The target is CinA-like protein: MSKTSQRDLLRLSSRLGYLLNERGLSIATAESCTGGLLSHILTGVSGSSGYFIGGVIAYSNHIKELFLGVSENTLIGFGAVSEQTAIEMAKGISEKFNTSIGISTTGIAGPSGGTLEKPVGLVWIGIHYQNETQAFECHFKGERNAVKAATVKEILTRLLNILDASE

The starting minibinder is: SDELADALERLAQAAADGDEEAVEELLEEAQELLRERFGPGPQLLFAGHNGAPIFAFFDPDDPDFDFDEDDFADFVENLNASQ

Backbone model:
Amino acid sequence: MSKTSQRDLLRLSSRLGYLLNERGLSIATAESCTGGLLSHILTGVSGSSGYFIGGVIAYSNHIKELFLGVSENTLIGFGAVSEQTAIEMAKGISEKFNTSIGISTTGIAGPSGGTLEKPVGLVWIGIHYQNETQAFECHFKGERNAVKAATVKEILTRLLNILDASE
Amino acid sequence: SDELADALERLAQAAADGDEEAVEELLEEAQELLRERFGPGPQLLFAGHNGAPIFAFFDPDDPDFDFDEDDFADFVENLNASQ
């Protein structure tokens, strides 16, 4: 049985990095549930300083508000794990670092922290690109590290598809 | 104006400029401002790898903080690997 390995993630990241460099695009990350794995994989590619501008790992709602500009109404009304929070985090990090692309992760990697309404494995991914911000609801299976790796793989795959389509 | 937010922005710029002395001074300033605003609970860690700043904020006393021993271990491992 196979699972997403760091080697597989680095291969996808290298492909993405080539496109980002080639097109002069920059990226910044706002991570919650992935805990820095996304930024680690992005920076694990030689030459990543050309496109990776910076990131935030925000386990605190105060920091989501202060640094990323997530509204208090969003956090009170929808919670930290929500479409609205993922959108605001992705847009906020892109604005903070003045990048072409902003990526956010917020979710419940487990093993604890889930509810009936928001179970373990629920992850919202936010992508800000070309003045448009979208969020994607994902439900990943497996242990904590598998949920994190699947989240990073999903982000890399989506970015590759977006950039391949927009040549 | 928000002194903490301003300090974080200056810290990011100093890291991008490769000004290690400024990074050290601004990190200490940001950590002090964080403590003054939120008390001793919130923590700020900073890694500047090849001019790309990564800020990590966590507060084990935040009621919305989903703290997990694995979260902390993963964060430390990822931060060290970003050097």
């Amino acid at each position: 049985m196979s699972k997403t390995s760091q080697r597989d993630l680095l291969r996808l990241s290298s492909r993405l990095g080539y496109l980002l460099n080639e097109r002069g695009l920059s990226i910044a990350t706002a991570e919650s549930c992935t805990g820095g794995l996304l930024s680690h994989i992005l920076t694990g590619v030689s030459g990543s300083s050309g496109y990776f501008i910076g990131g935030v790992i925000a386990y605190s709602n105060h920091i989501k508000e202060l640094f990323l500009g997530v509204s208090e109404n969003t956090l009170i009304g929808f919670g930290a794990v929500s479409e609205q929070t993922a959108i605001e985090m992705a847009k906020g990090i892109s604005e903070k670092f003045n990048t072409s692309i902003g990526i956010s992760t917020t979710g419940i990697a487990g093993p604890s922290g889930g509810t009936l309404e928001k179970p373990v494995g629920l992850v919202w991914i936010g992508i800000h690109y070309q003045n448009e911000t979208q969020a994607f609801e994902c439900h990943f299976k497996g242990e904590r590290n598998a949920v994190k790796a699947a989240t990073v793989k999903e982000i890399l795959t989506r970015l590759l598809n977006i950039l391949d389509a927009s040549e | 104006s928000d002194e903490l937010a301003d300090a974080l922005e200056r810290l990011a710029q100093a890291a991008a400029d490769g000004d290690e002395e400024a990074v050290e001074e601004l990190l200490e300033e940001a950590q002090e401002l964080l403590r003054e605003r939120f008390g001793p609970g919130p923590q700020l860690l900073f890694a500047g790898h090849n001019g790309a700043p990564i800020f990590a904020f966590f507060d084990p006393d935040d009621p919305d903080f989903d703290f997990d021993e694995d979260d902390f271990a993963d964060f430390v491992e990822n931060l060290n690997a970003s050097q």

Every structure and outcome here is a computed estimate, and none has been measured.

## Positions 4 and 55

Binder L4 touches target L66, while binder F55 lies against target V56, F67 and F97. Does L to F at position 4, with F to H at position 55, strengthen the binder's predicted hold?

No, predicted binding gets far weaker, and the starting design remains our reference. The mutant cannot be placed reliably. Polar histidine may suit that hydrophobic patch poorly, but either mutation could be responsible.

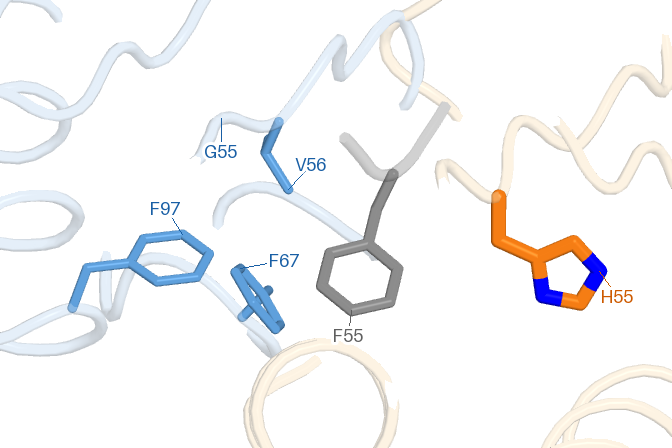
F to H at position 55, overlaid on the reference pose near target V56, F67 and F97, with the old side chain gray, the new orange and the target blue. Dashes in these pictures mark polar contacts in a single prediction; the text goes by what most predictions agree on, which may be fewer bonds.

## Positions 12 and 71

Binder A12 touches target F97; binder D71 hydrogen-bonds to target Y59 and forms salt bridges with R144 and K148. Would A to R at position 12, with D to I at position 71, improve the binder?

Probably not; it looks far worse. No dependable pose emerges. Lost charge pairing or crowding by arginine could explain this.

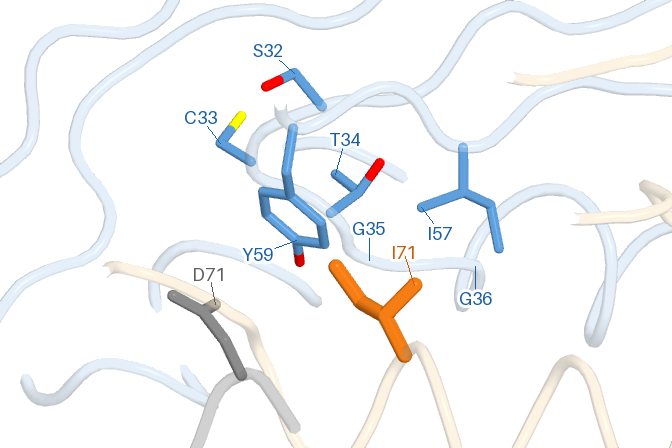
D to I at position 71, overlaid on the reference pose near target G35, I57 and Y59.

## Positions 52 and 75

Binder A52 meets target F52 and I53, and binder F75 meets target I57. Is weaker binding expected from A to R at position 52 with F to V at position 75?

No, better binding is predicted, and this mutant becomes the reference. R52 hydrogen-bonds to target S48 and still touches F52, while V75 sits against target G36. The added hydrogen bond or the smaller helix residue may help; we cannot separate them.

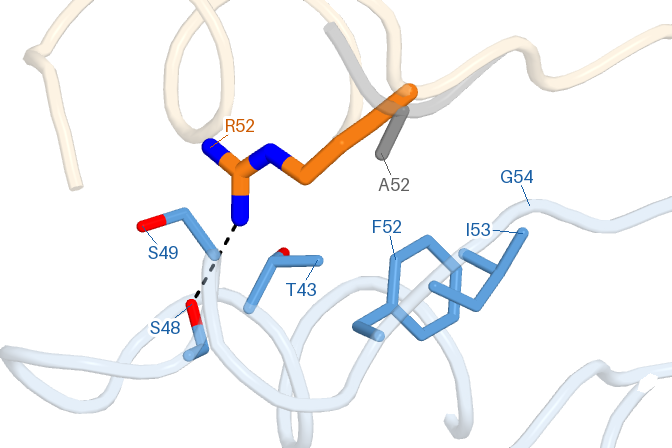
A to R at position 52, near target S48, F52 and I53.

## Position 65

The binder's loop residue F65 now has no consistent partner. Could you tell me whether F to D at position 65 is likely to hurt?

No, it should help greatly, and we carry it forward. D65 touches target Y59, and the binder shifts, bringing its loop against target S112, C33 and G35. Aspartate plausibly suits this acidic loop better than an unpartnered hydrophobic ring.

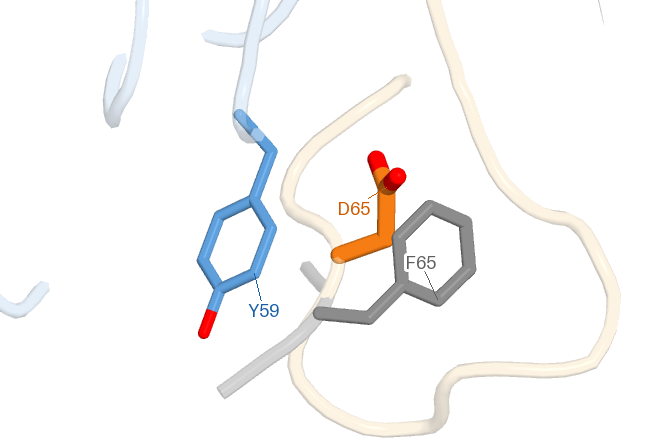
F to D at position 65, beside target Y59.

## Position 2

Binder D2, near the chain's beginning, only grazes target L66. Is D to E at position 2 harmful or helpful?

Neither, by prediction, so the reference stays. E2 finds no lasting contact, suggesting that a longer acid matters little at this edge.

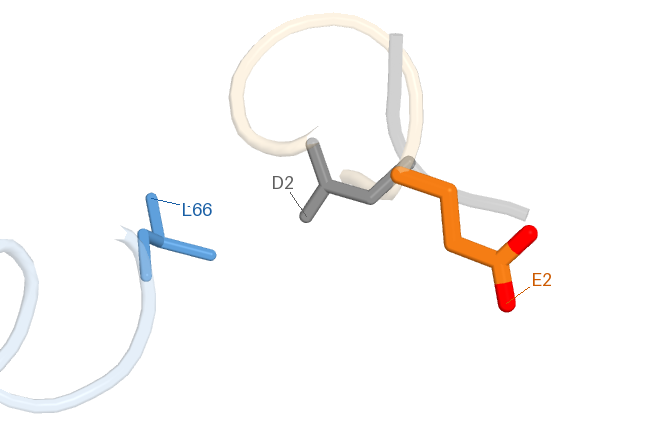
D to E at position 2, near target L66.

## Position 79

L79, on the binder's third helix, brushes target T43. Judge L to F at position 79: does computed binding drop?

Yes, predicted binding drops sharply. F79 rests on target T43, but the pose moves and the binder's loop leaves target S112, C33 and G35. The rigid ring may be too bulky here.

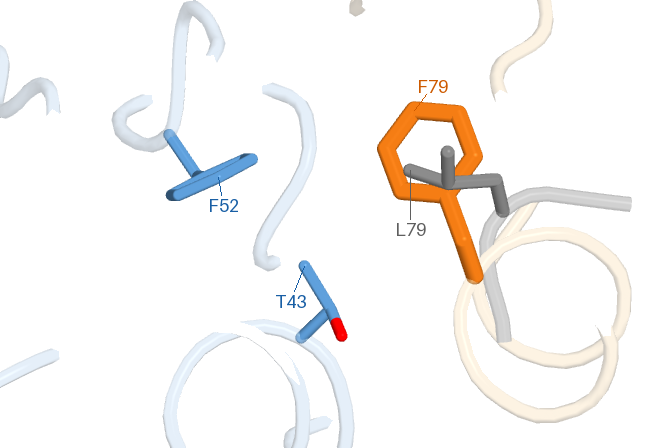
L to F at position 79, near target T43 and F52.

## Position 62

The binder's loop residue D62 hardly reaches target Y59. Does D to Y at position 62 strengthen the predicted hold?

No, modelled binding gets much weaker. Y62 meets target H62 as the binder shifts, and binder F57 loses target F67. The new aromatic contact may come at the expense of better packing elsewhere.

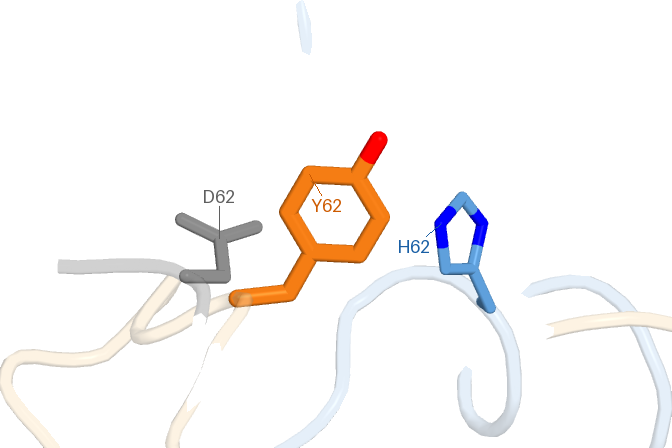
D to Y at position 62, near target H62, with the old binder overlaid on the new pose.

## Positions 5 and 42

A5, on the binder's first helix, touches target L66; its loop residue P42 has no regular partner. Would A to L at position 5, with P to M at position 42, make the binder better?

Probably, yes, and both mutations enter the reference. L5 reaches target L66 and F67, while M42 meets target I63. Fuller hydrophobic coverage seems to outweigh lost loop contacts with target S112, C33 and G35, though neither mutation is tested alone.

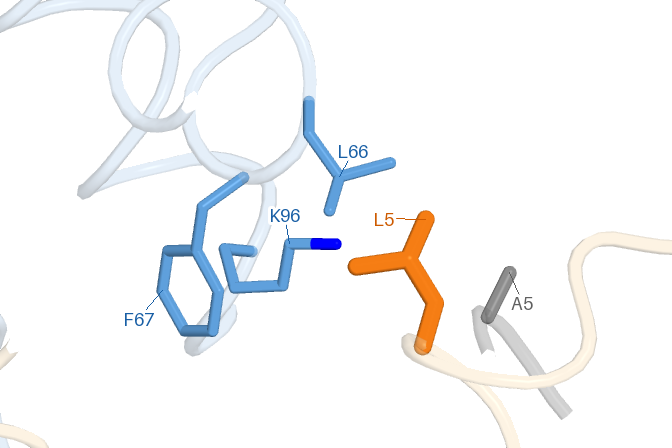
A to L at position 5, near target L66, F67 and K96, with the old binder overlaid on the new pose.

## Positions 52 and 78

Binder R52 hydrogen-bonds to target S48, and binder N78 to target H40 and T43. Is weaker binding expected from R to L at position 52 with N to E at position 78?

Yes, weaker binding is predicted. L52 touches target S49 and F52, and E78 touches target H40 and G44, but those hydrogen bonds vanish. Their loss at either position could explain the decline.

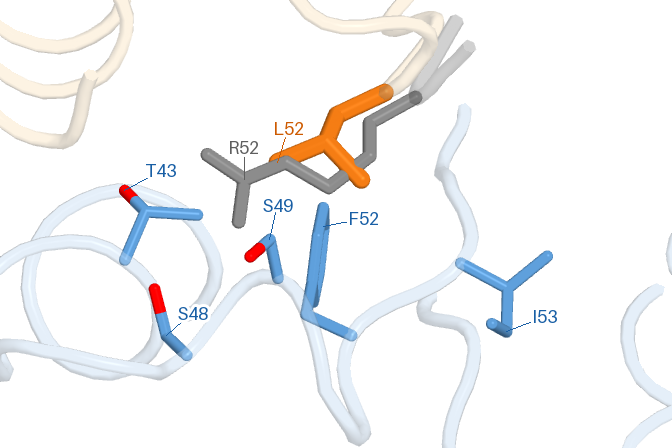
R to L at position 52, near target S48, S49 and F52.

## Positions 57 and 66

Binder F57 nestles against target V56, I63 and F67; binder D66 forms a salt bridge with target R144. Can you say whether F to W at position 57, with D to S at position 66, is likely to hurt?

Yes, it likely hurts badly. W57 keeps its strand pairing and target I63 but loses V56 and F67. S66 retains only a backbone hydrogen bond to target R144. Poorer fit and lost charge may both contribute.

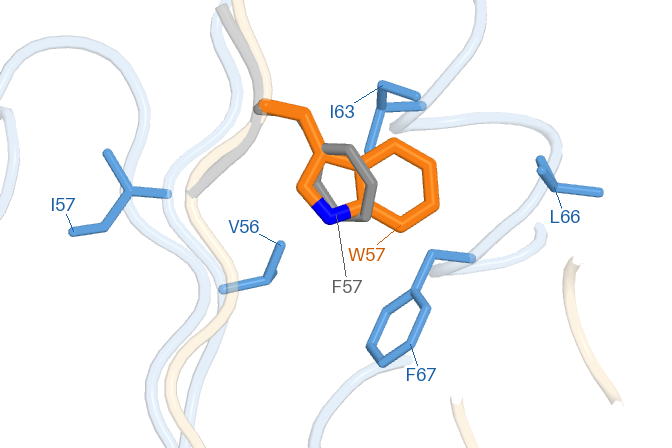
F to W at position 57, near target V56, I63 and F67.

## Positions 38 and 79

Binder F38 covers target H62, I63 and L66, and binder L79 now rests on target T43. Is F to Y at position 38, with L to A at position 79, harmful or helpful?

Neither, apparently, and the reference stands. Y38 keeps target H62 and I63, while A79 loses contact. Binder H49 gains target T43, S48 and S49, perhaps compensating.

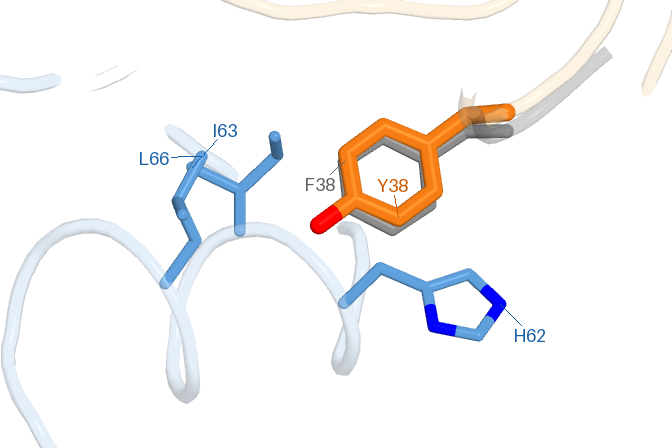
F to Y at position 38 in the double mutant, near target H62, I63 and L66.

## Isoleucine at position 38

Consider that same ring on the binder's second helix, against target H62, I63 and L66. With F to I at position 38, does modelled binding drop?

No, it is predicted to hold steady, and we keep F38. I38 still meets target H62 and I63, so an aromatic ring seems unnecessary.

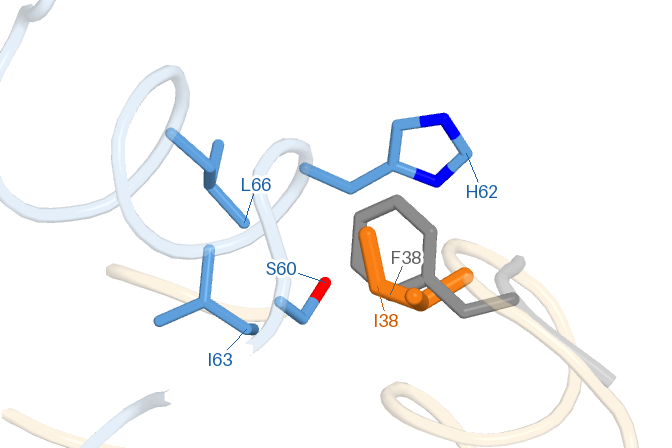
F to I at position 38, near target H62, I63 and L66.

## Tyrosine at position 38

Starting again from those F38 contacts, does F to Y at position 38 alone strengthen the predicted hold?

No, computed binding stays roughly where it was, and the reference is unchanged. Y38 touches target H62 and I63 without an evident gain from its hydroxyl. This suggests that the earlier alanine at position 79 is also about neutral.

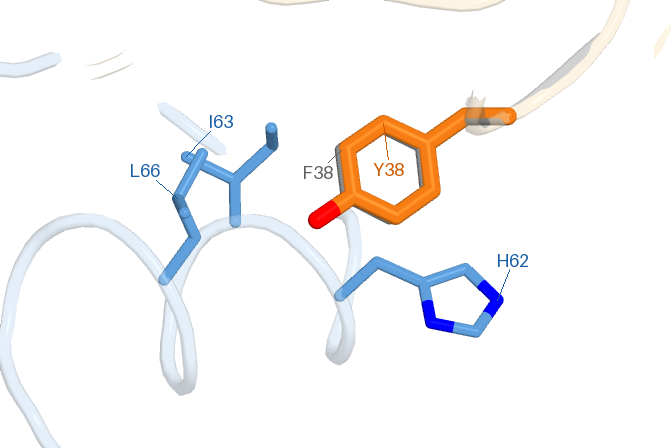
F to Y at position 38, near target H62, I63 and L66.

## Positions 55 and 74

Binder F55 pairs its backbone with target G55 and I57 and touches target F67; binder D74 meets target H40. Would F to I at position 55, with D to L at position 74, improve matters?

Probably not; it looks unchanged, and neither mutation is kept. I55 loses target F67 but preserves the pairing, which may matter more, and L74 still meets target H40.

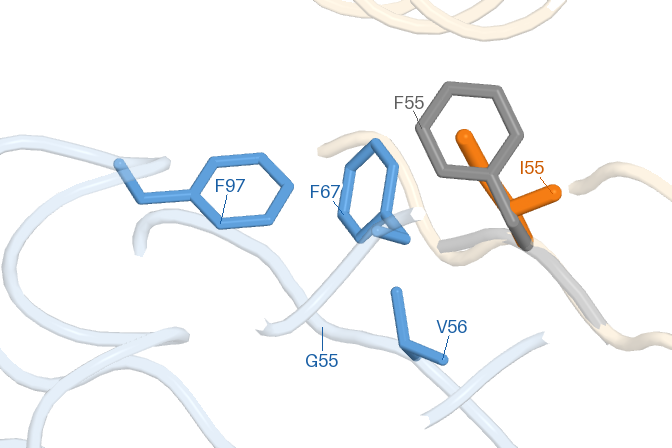
F to I at position 55, near target G55, V56, F67 and F97.

## Positions 57 and 75

Binder F57 contacts target V56, I63 and F67, and binder V75 contacts target G36 and H40. Is weaker binding expected from F to V at position 57 with V to A at position 75?

Yes, weaker binding is predicted. V57 adds a backbone hydrogen bond to target S60 but loses V56 and F67; A75 loses target H40. One or both smaller side chains probably leave space unfilled.

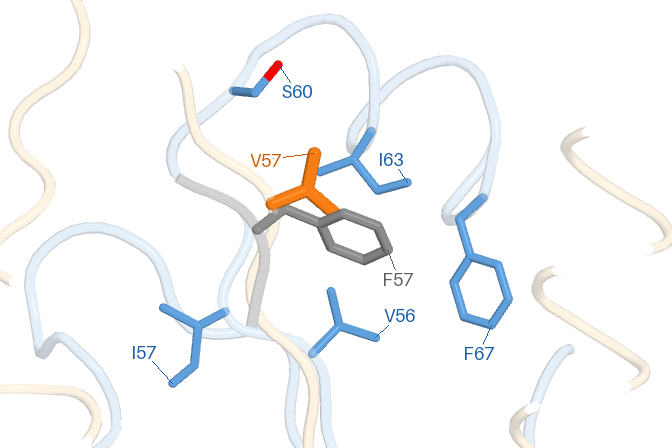
F to V at position 57, near target V56, S60, I63 and F67.

## What the predictions favor

The best design, predicted to bind far better than the start, carries L5, M42, R52, D65 and V75: SDELLDALERLAQAAADGDEEAVEELLEEAQELLRERFGPGMQLLFAGHNGRPIFAFFDPDDPDDDFDEDDFADVVENLNASQ

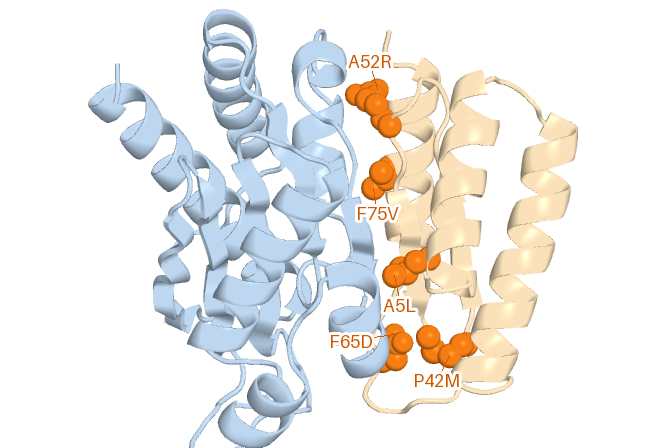
The final complex, with the target pale blue, the binder pale orange and side chains that differ from the start as orange spheres.

What, then, does this target want? The predictions favor backbone pairing from binder positions 53, 55 and 57 to target G55 and I57, with phenylalanine at 57. Beside that strand, they favor hydrophobic residues such as binder L5, F38 and M42 covering target I63, L66 and F67. Binder position 38 also accepts tyrosine or isoleucine, and 55 appears to accept isoleucine.

Around this core, they favor hydrogen bonding from binder R52 to target S48 and from binder N78 to target H40 and T43, with valine at binder position 75. They also favor acidic binder residues: D65 beside target Y59, D66 facing target R144 and D71 facing target K148.

The clearest things to avoid in the binder are tyrosine at 62 and phenylalanine at 65 or 79. Histidine at 55, resizing F57 and removing the polar partners also look costly, although that evidence comes only from paired mutations.